# Fitting a minibinder to a group I intron endonuclease

This site on a Bacillota group I intron endonuclease mixes exposed aromatic and aliphatic side chains with lysines and arginines. A binder has to cover the greasy surface without stranding the charges beside it.

Target sequence: MDRHKELKTLYKQMSFPIGIFQIKNQVNGKTFIGSSKNLNSVFNRHRFQLKMNSHKNKNLQEEWNQYGPEAYSFDILETLKTDDIATENLPDVLASLEEKWLNSLKPYNEHGYNPPPKAKEDSRVS

Starting binder, three helices and 78 residues: EAEELVDEIIEAGEFIDFLIKEYEKTGGSEDIKEMLFSFLQEFFELLERFAKVMGKPPESVDDHKEEHREKVIKALNQ

Predicted complex (target, then binder):
Amino acid sequence: MDRHKELKTLYKQMSFPIGIFQIKNQVNGKTFIGSSKNLNSVFNRHRFQLKMNSHKNKNLQEEWNQYGPEAYSFDILETLKTDDIATENLPDVLASLEEKWLNSLKPYNEHGYNPPPKAKEDSRVS
Amino acid sequence: EAEELVDEIIEAGEFIDFLIKEYEKTGGSEDIKEMLFSFLQEFFELLERFAKVMGKPPESVDDHKEEHREKVIKALNQ
């Protein structure tokens, strides 16, 4: 059916908000920070995975099961203005924005669910 | 496979929401009504496949199915 393909193509050409989101356990204050090229769908994806016990973040999945869905909030932290960003640069800009929020909130260990960055040993300046 | 199914499930659900909006904008287009039923069935099949892949009972996705079915029926009755 040509009309069905036409509408699906039109949907795929729609732009979606891009940016940084947070999933926060309101009981213990732990948070998970991520980025998405489609903020309209990102929470539905995470809720589905958590409800089906299939989330890749095991600590988040465990605490979701323990505290229940009502303990969690889903928030957009920042959206990107993409008017001036070339499509090939978007991943780097989004990664930089995510790093800003990770540095601000430090959602690791007792503060959150993000895996900590693996520390590399510092090279001593000779 | 399971992550690809999640991608398909989420996209299918979002497209159903888009089609509901288009149905309302067109004043009840019969073509869009046909699409809503067709993609709802596809959505159900994706959910059933996901439950099977994850080793879960078929009824584990019943709430997701009913939620979307109710949303579509409500839109068609307006």
């Amino acid at each position: 059916m040509d009309r069905h393909k036409e509408l699906k193509t039109l949907y795929k050409q729609m732009s979606f908000p891009i940016g940084i989101f947070q999933i926060k356990n309101q009981v213990n204050g732990k948070t998970f920070i991520g980025s998405s090229k489609n903020l309209n769908s990102v929470f539905n994806r995470h809720r589905f995975q958590l409800k089906m016990n299939s989330h890749k973040n095991k600590n988040l999945q465990e605490e979701w099961n323990q505290y229940g869905p009502e303990a969690y909030s889903f928030d957009i932290l920042e959206t990107l203005k993409t008017d001036d960003i070339a499509t090939e640069n978007l991943p780097d800009v989004l990664a930089s924005l995510e790093e800003k929020w990770l540095n601000s909130l430090k959602p690791y260990n007792e503060h959150g669910y993000n895996p900590p960055p693996k520390a590399k040993e510092d090279s001593r300046v000779s | 496979e399971a992550e690809e199914l999640v991608d398909e499930i989420i996209e299918a659900g979002e497209f159903i929401d888009f089609l509901i909006k288009e149905y309302e904008k067109t004043g009840g287009s019969e073509d869009i009504k046909e699409m809503l039923f067709s993609f709802l069935q596809e959505f159900f099949e994706l959910l059933e496949r996901f439950a099977k892949v994850m080793g879960k009972p078929p009824e584990s996705v019943d709430d997701h199915k009913e939620e979307h079915r109710e949303k579509v029926i409500k839109a068609l009755n307006q």

All structures and binding effects here come from computation, not experiment. Each variant is built on the running best and compared with it. Residues belong to the binder unless labelled as the target's.

## 1. V6Q and D63Q

V6, in helix 1, rests against target R45, F48 and Q49, while D63, in helix 3, grazes target K51. Predicted binding is weaker. Q6 keeps target F48 and hydrogen-bonds to target Q49 but loses target R45, and Q63 has no lasting contact. The polar bond may be a poor trade for valine's packing.

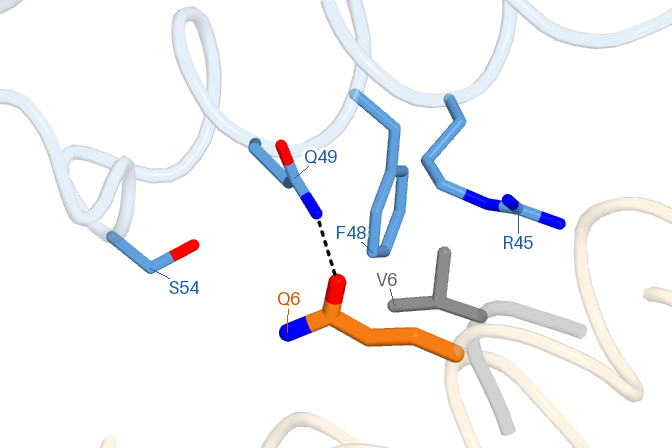
V6Q, with the old side chain gray, the new one orange, and target R45, F48, Q49 and S54 blue. Throughout, dashed lines are the polar contacts of just the one model drawn; the text counts only contacts that most of the models share.

## 2. V6A and D7E

This variant shortens V6 and lengthens D7, the salt-bridge partner of target R45. It is expected to reduce affinity sharply. A6 reaches only target F48, E7 hardly meets target R45, and the bridge from E11 to target K12 disappears. Keeping the negative charge is apparently not enough when the local geometry changes.

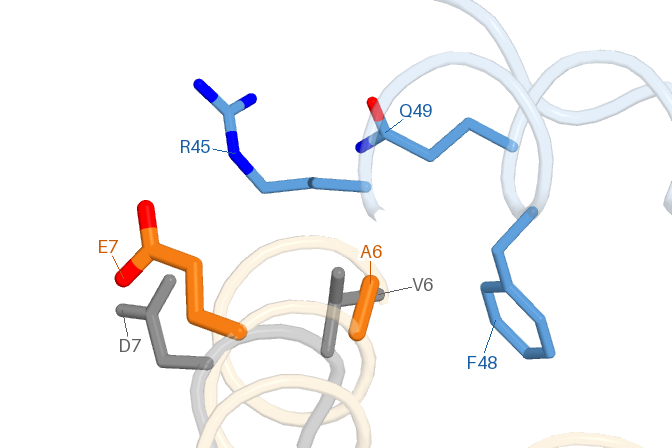
V6A and D7E beside target R45, F48 and Q49.

## 3. D7P and E14I

Along with D7, the variant replaces E14, which lies against target S41 and hydrogen-bonds to target N44. Modelled binding weakens. I14 packs against target Y11 and S41, but P7 makes no stable contact and E11 again loses its bridge. Proline may both disturb helix 1 and leave the target's arginine without its partner.

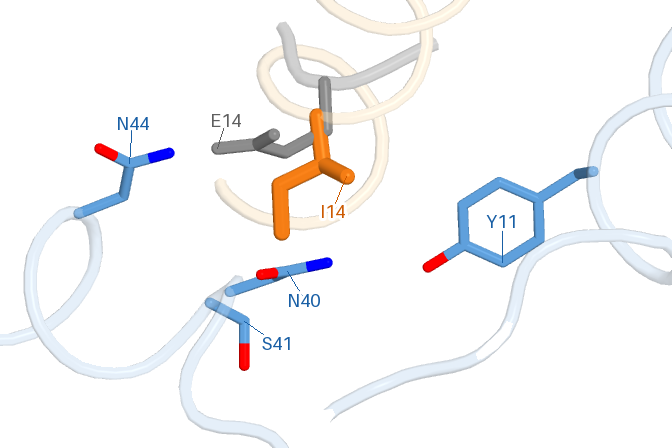
E14I near target Y11, S41 and N44.

## 4. E3K and F50Y

E3 forms a salt bridge with target K56, and F50, in helix 2, covers target F48 and M52. Predicted affinity is essentially unchanged. K3 lets go of the target, while Y50 keeps the ring contacts and adds a hydrogen bond to target S54. Either the bridge matters little or the replacements offset each other.

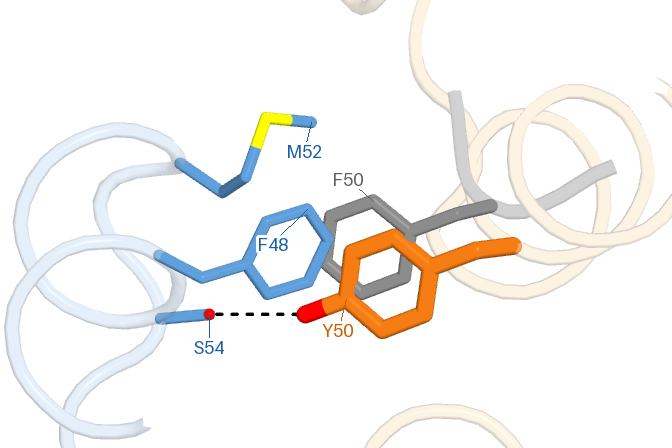
F50Y with target F48, M52 and S54.

## 5. I10M, E14Q and F18L

In helix 1, I10 touches target R45, E14 meets target S41 and N44, and F18 lies on target Y11 and M14. Computed binding stays about level. M10 extends to target N44 and F48, Q14 switches to hydrogen bonds with target Y11 and N38, and L18 retains only target M14. Gains and losses may cancel.

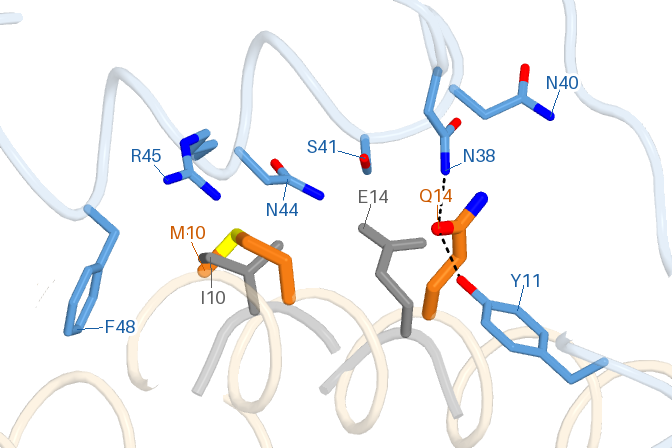
E14Q and I10M among target Y11, N38, N44, R45 and F48.

## 6. D7S and H64L

D7 pairs with target R45, and H64, in helix 3, sits against target F48 and K51. Little change in affinity is expected. S7 hydrogen-bonds to the arginine and L64 keeps the histidine's partners, suggesting that neither a charge at 7 nor a ring at 64 is essential.

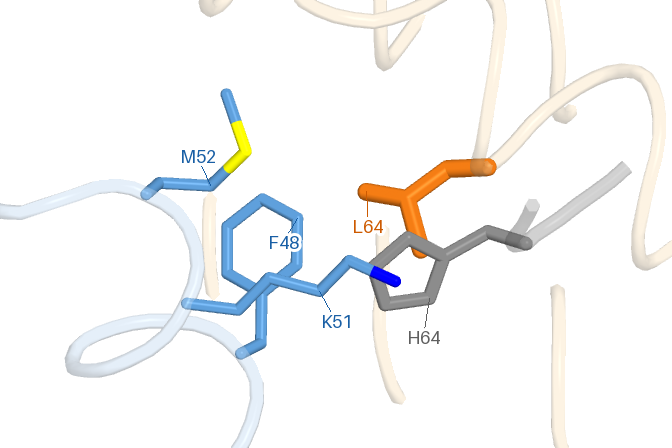
H64L beside target F48, K51 and M52.

## 7. E14G and K56Y

E14 contacts target S41 and N44. The binder's K56, in the loop after helix 2, packs against target M52 and hydrogen-bonds to its backbone. Predicted binding is stronger, and both replacements enter the running best.

Y56 preserves the lysine's contacts and adds a hydrogen bond to the backbone of target N53. G14 only brushes target Y11, and F39 now meets target H4. An aromatic ring plausibly suits the methionine while removing positive charge near a basic surface, but the glycine may contribute too.

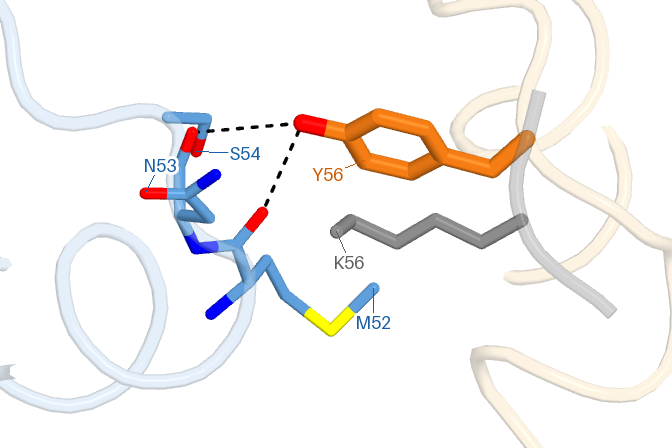
K56Y next to target M52, N53 and S54.

## 8. V6W, M35Y and S60Y

V6 sits on target R45, F48 and Q49, M35 in helix 2 on target H4 and L7, and S60 in helix 3 just reaches target M52. A large drop in affinity is predicted. Y35 keeps those partners and Y60 gains packing and a backbone hydrogen bond at target M52. However, W6 loses target R45, F50 loses target M52, and D31 loses a bridge to target R3. The added bulk probably displaces existing contacts.

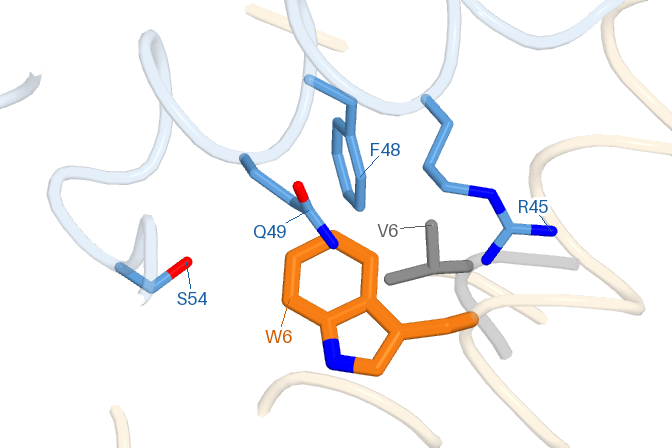
V6W against target R45, F48 and Q49.

## 9. E11Y, F39N and H64V

In the running best, E11 only skims target Y11 and K12, F39 in helix 2 lies against target H4 and K8, and H64 touches target F48. The variant is expected to enhance affinity, and all three replacements are carried forward.

The binder's Y11 packs against target Y11 and K12, N39 hydrogen-bonds to target H4, and V64 contacts target F48 and K51. A ring can cover both an aromatic neighbour and a lysine's hydrocarbon stem, which may help, though no replacement is tested alone.

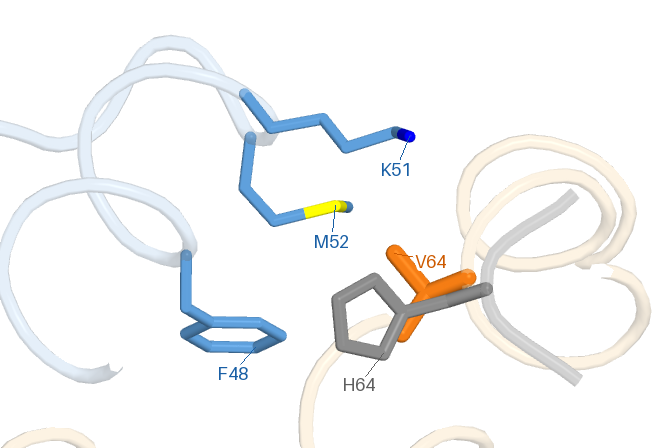
H64V with target F48, K51 and M52.

## 10. F15Y, T26S and N39Q

F15, in helix 1, spans target H4, L7, K8 and Y11. T26 grazes target R3, and N39 bonds to target H4. Modelled affinity holds roughly steady. Y15 gives up target H4 and L7 but hydrogen-bonds to target Y11 and the backbone of target K8, perhaps in compensation. S26 loses contact, and Q39 merely brushes target K8.

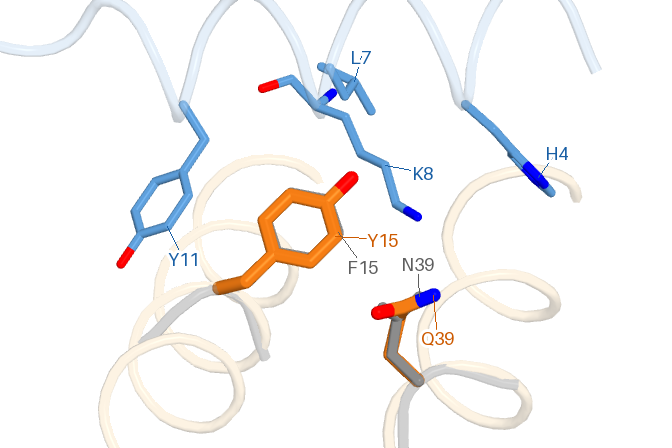
F15Y and N39Q near target H4, L7, K8 and Y11.

## 11. D7L and F50M

D7 holds target R45, and F50 covers target F48 and M52. Binding is predicted to be weaker. M50 keeps both partners, but L7 scarcely touches the arginine and cannot hydrogen-bond to it, a likely cost. Y56 also loses its bond to target N53, and D63 takes over from E67 in bridging target K51.

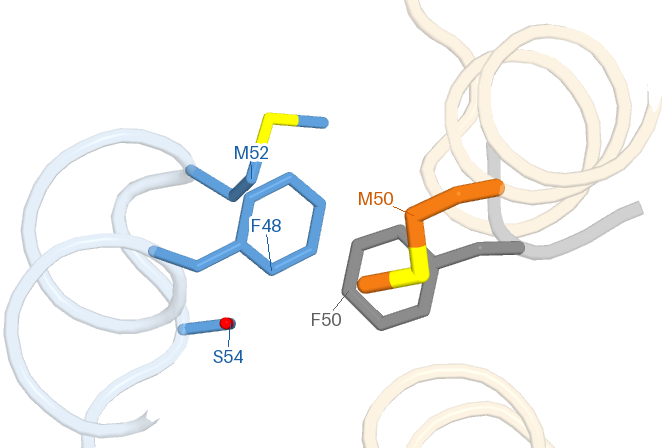
F50M beside target F48, M52 and S54.

## 12. I10L, F15Y and Y56K

I10 rests on target R45, F15 on the target's first helix, and Y56 on the loop at target M52 and N53. Predicted binding is much weaker. L10 adds target N44, Y15 behaves as in variant 10, and K56 lacks the bond to target N53. N39 also loses target H4. Since F15Y was tolerated earlier, removing the loop tyrosine is a likely cause, although I10L cannot be excluded.

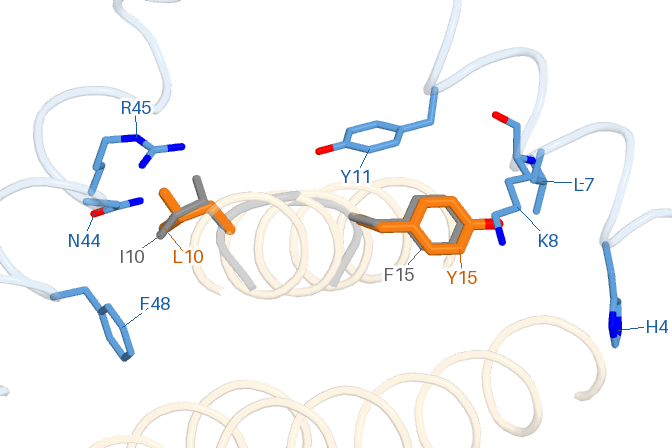
F15Y and I10L with target H4, L7, K8, Y11, N44 and R45.

## 13. Y11E and F15H

The binder's Y11 covers target Y11 and K12, and F15 covers target H4, L7, K8 and Y11. Together the replacements are expected to reduce affinity. E11 makes only glancing contacts, and H15 retains just target K8 and Y11. Less nonpolar cover over this helix probably explains the loss.

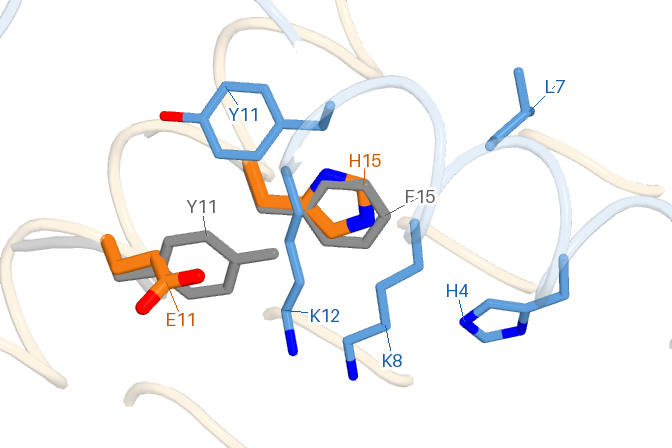
F15H and Y11E facing target H4, L7, K8, Y11 and K12.

## 14. D7S and E66N

D7 bridges to target R45, whereas E66, in helix 3, has no regular partner on the target. Computed affinity barely moves. N66 also stays clear, and S7 again hydrogen-bonds to the arginine, which appears to be an adequate substitute for the bridge.

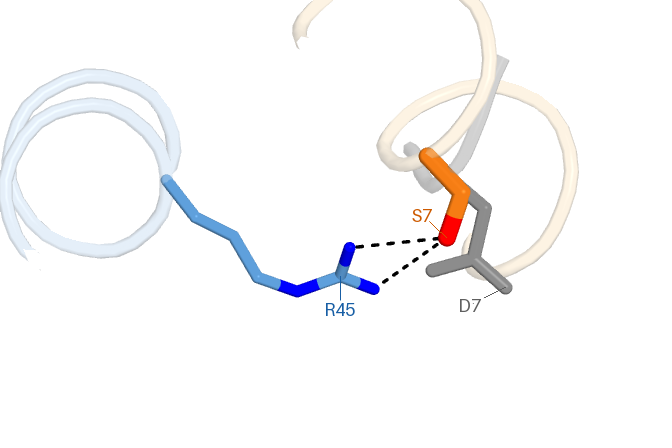
D7S and target R45.

## 15. F18M, L19Y and N39R

F18 packs against target L7, L10, Y11 and M14, L19 grazes target L7, and N39 bonds to target H4. Predicted affinity falls. Y19 and R39 both hydrogen-bond to target H4, but M18 loses target M14, M35 loses target L7, and the binder's Y11 loses target K12. Crowding around the histidine, or added positive charge, may outweigh the new contacts.

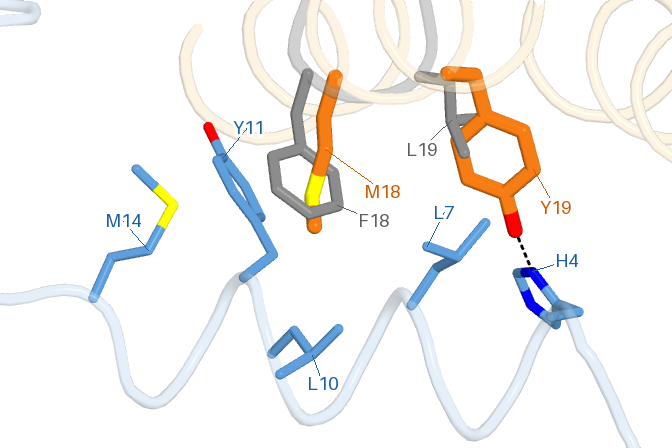
F18M and L19Y among target H4, L7, L10, Y11 and M14.

## 16. V6D and D17K

V6 nestles against target R45, F48 and Q49, while D17, further along helix 1, has no persistent target contact. The pair is expected to reduce affinity greatly. D6 barely reaches the valine's partners, K17 stays off the target, and V61 loses target M52. A carboxylate probably suits this spot beside a phenyl ring poorly, despite the nearby arginine.

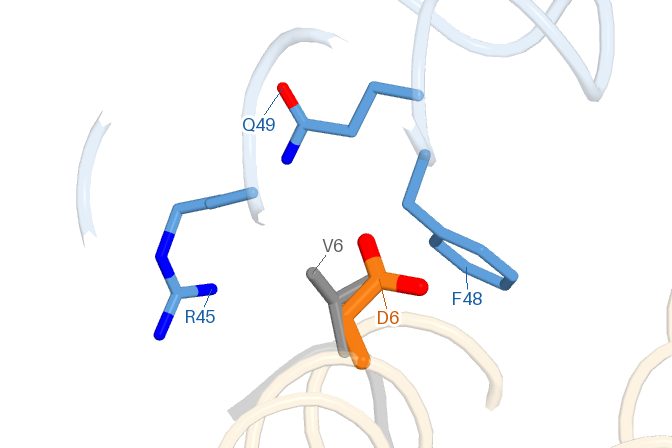
V6D beside target R45, F48 and Q49.

## 17. D7N, Y11F and F18M

D7 pairs with target R45, the binder's Y11 lies on target Y11 and K12, and F18 spans target L7, L10, Y11 and M14. Predicted binding is comparable. N7 hydrogen-bonds to the arginine, F11 adds target K8, and M18 keeps only target Y11. The ring at 11 seems to matter more than its hydroxyl, and F18M now looks a less likely culprit in variant 15.

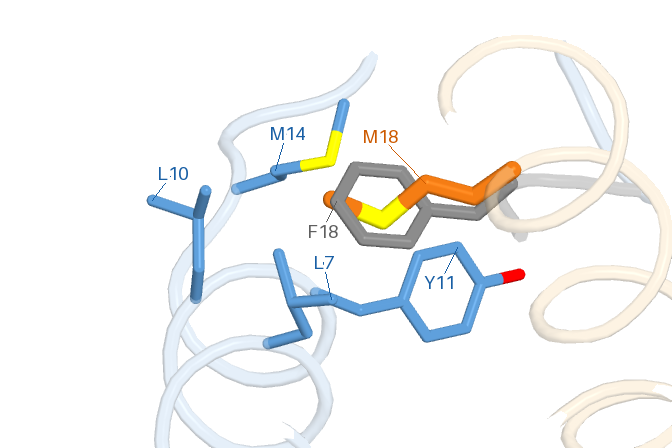
F18M near target L7, L10, Y11 and M14.

## 18. E22Q and M35L

E22, in helix 1, touches target L7, and M35 contacts target R3, H4 and L7. No appreciable shift in affinity is predicted. Q22 only grazes the target's leucine and L35 leaves it, perhaps at little cost because F15 and F18 also cover it.

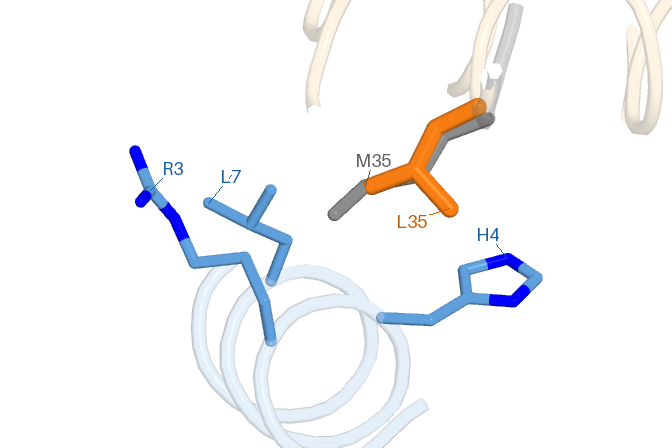
M35L with target R3, H4 and L7.

## 19. D7S, S38E and N39Q

D7 bridges to target R45, S38 in helix 2 has no steady partner, and N39 bonds to target H4. Modelled binding remains similar. S7 and Q39 hydrogen-bond to the same target residues and E38 brushes target H4, so the polar pairings seem adequately preserved.

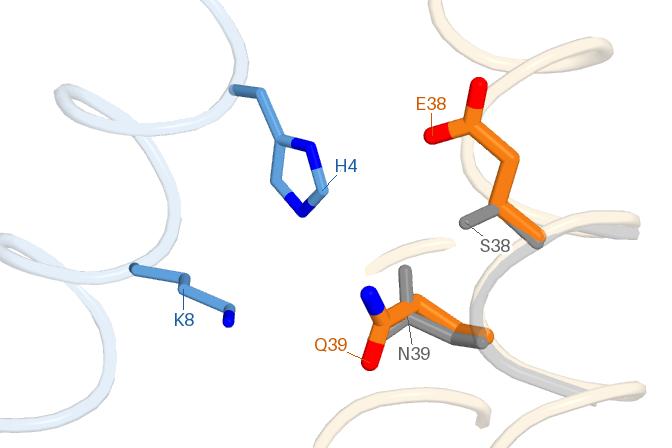
N39Q and S38E near target H4 and K8.

## What this target wants

The best design is variant 9, carrying E11Y, E14G, F39N, K56Y and H64V. Its interface is modelled with confidence, and its predicted binding is far stronger than the starting binder's.

Final sequence: EAEELVDEIIYAGGFIDFLIKEYEKTGGSEDIKEMLFSNLQEFFELLERFAKVMGYPPESVDDVKEEHREKVIKALNQ

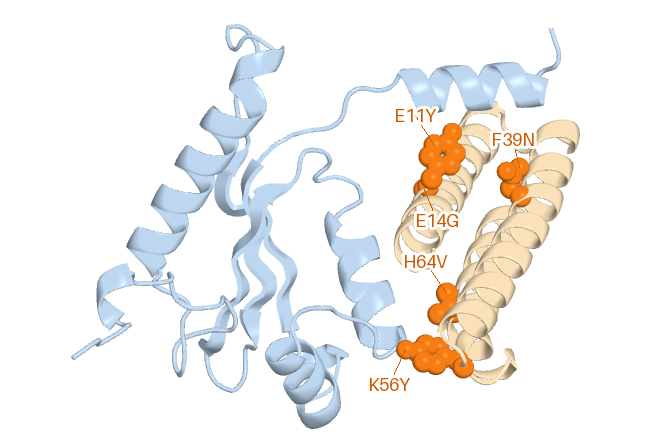
The final complex, with the target pale blue, the binder pale orange, and side chains that differ from the start as orange spheres.

The predictions favor nonpolar cover on two patches. Around target F48 and M52, they favor compact valine at 6, supported by I9, L47, F50, V61 and V64, and tyrosine at 56 reaching the target's loop backbone. Along the target's first helix, they favor phenylalanine or tyrosine at 11 and 15, with more tolerance at 18 and 35.

Polar partners complete the site. Target R45 appears to want a short hydrogen-bonding residue at 7, whether aspartate, serine or asparagine, and target H4 accepts an amide at 39.

The predictions argue against shrinking, enlarging or adding polarity at 6, against proline, leucine or glutamate at 7, against restoring lysine at 56, and against adding several bulky residues at once. Because replacements always come in combination, these preferences remain inferences.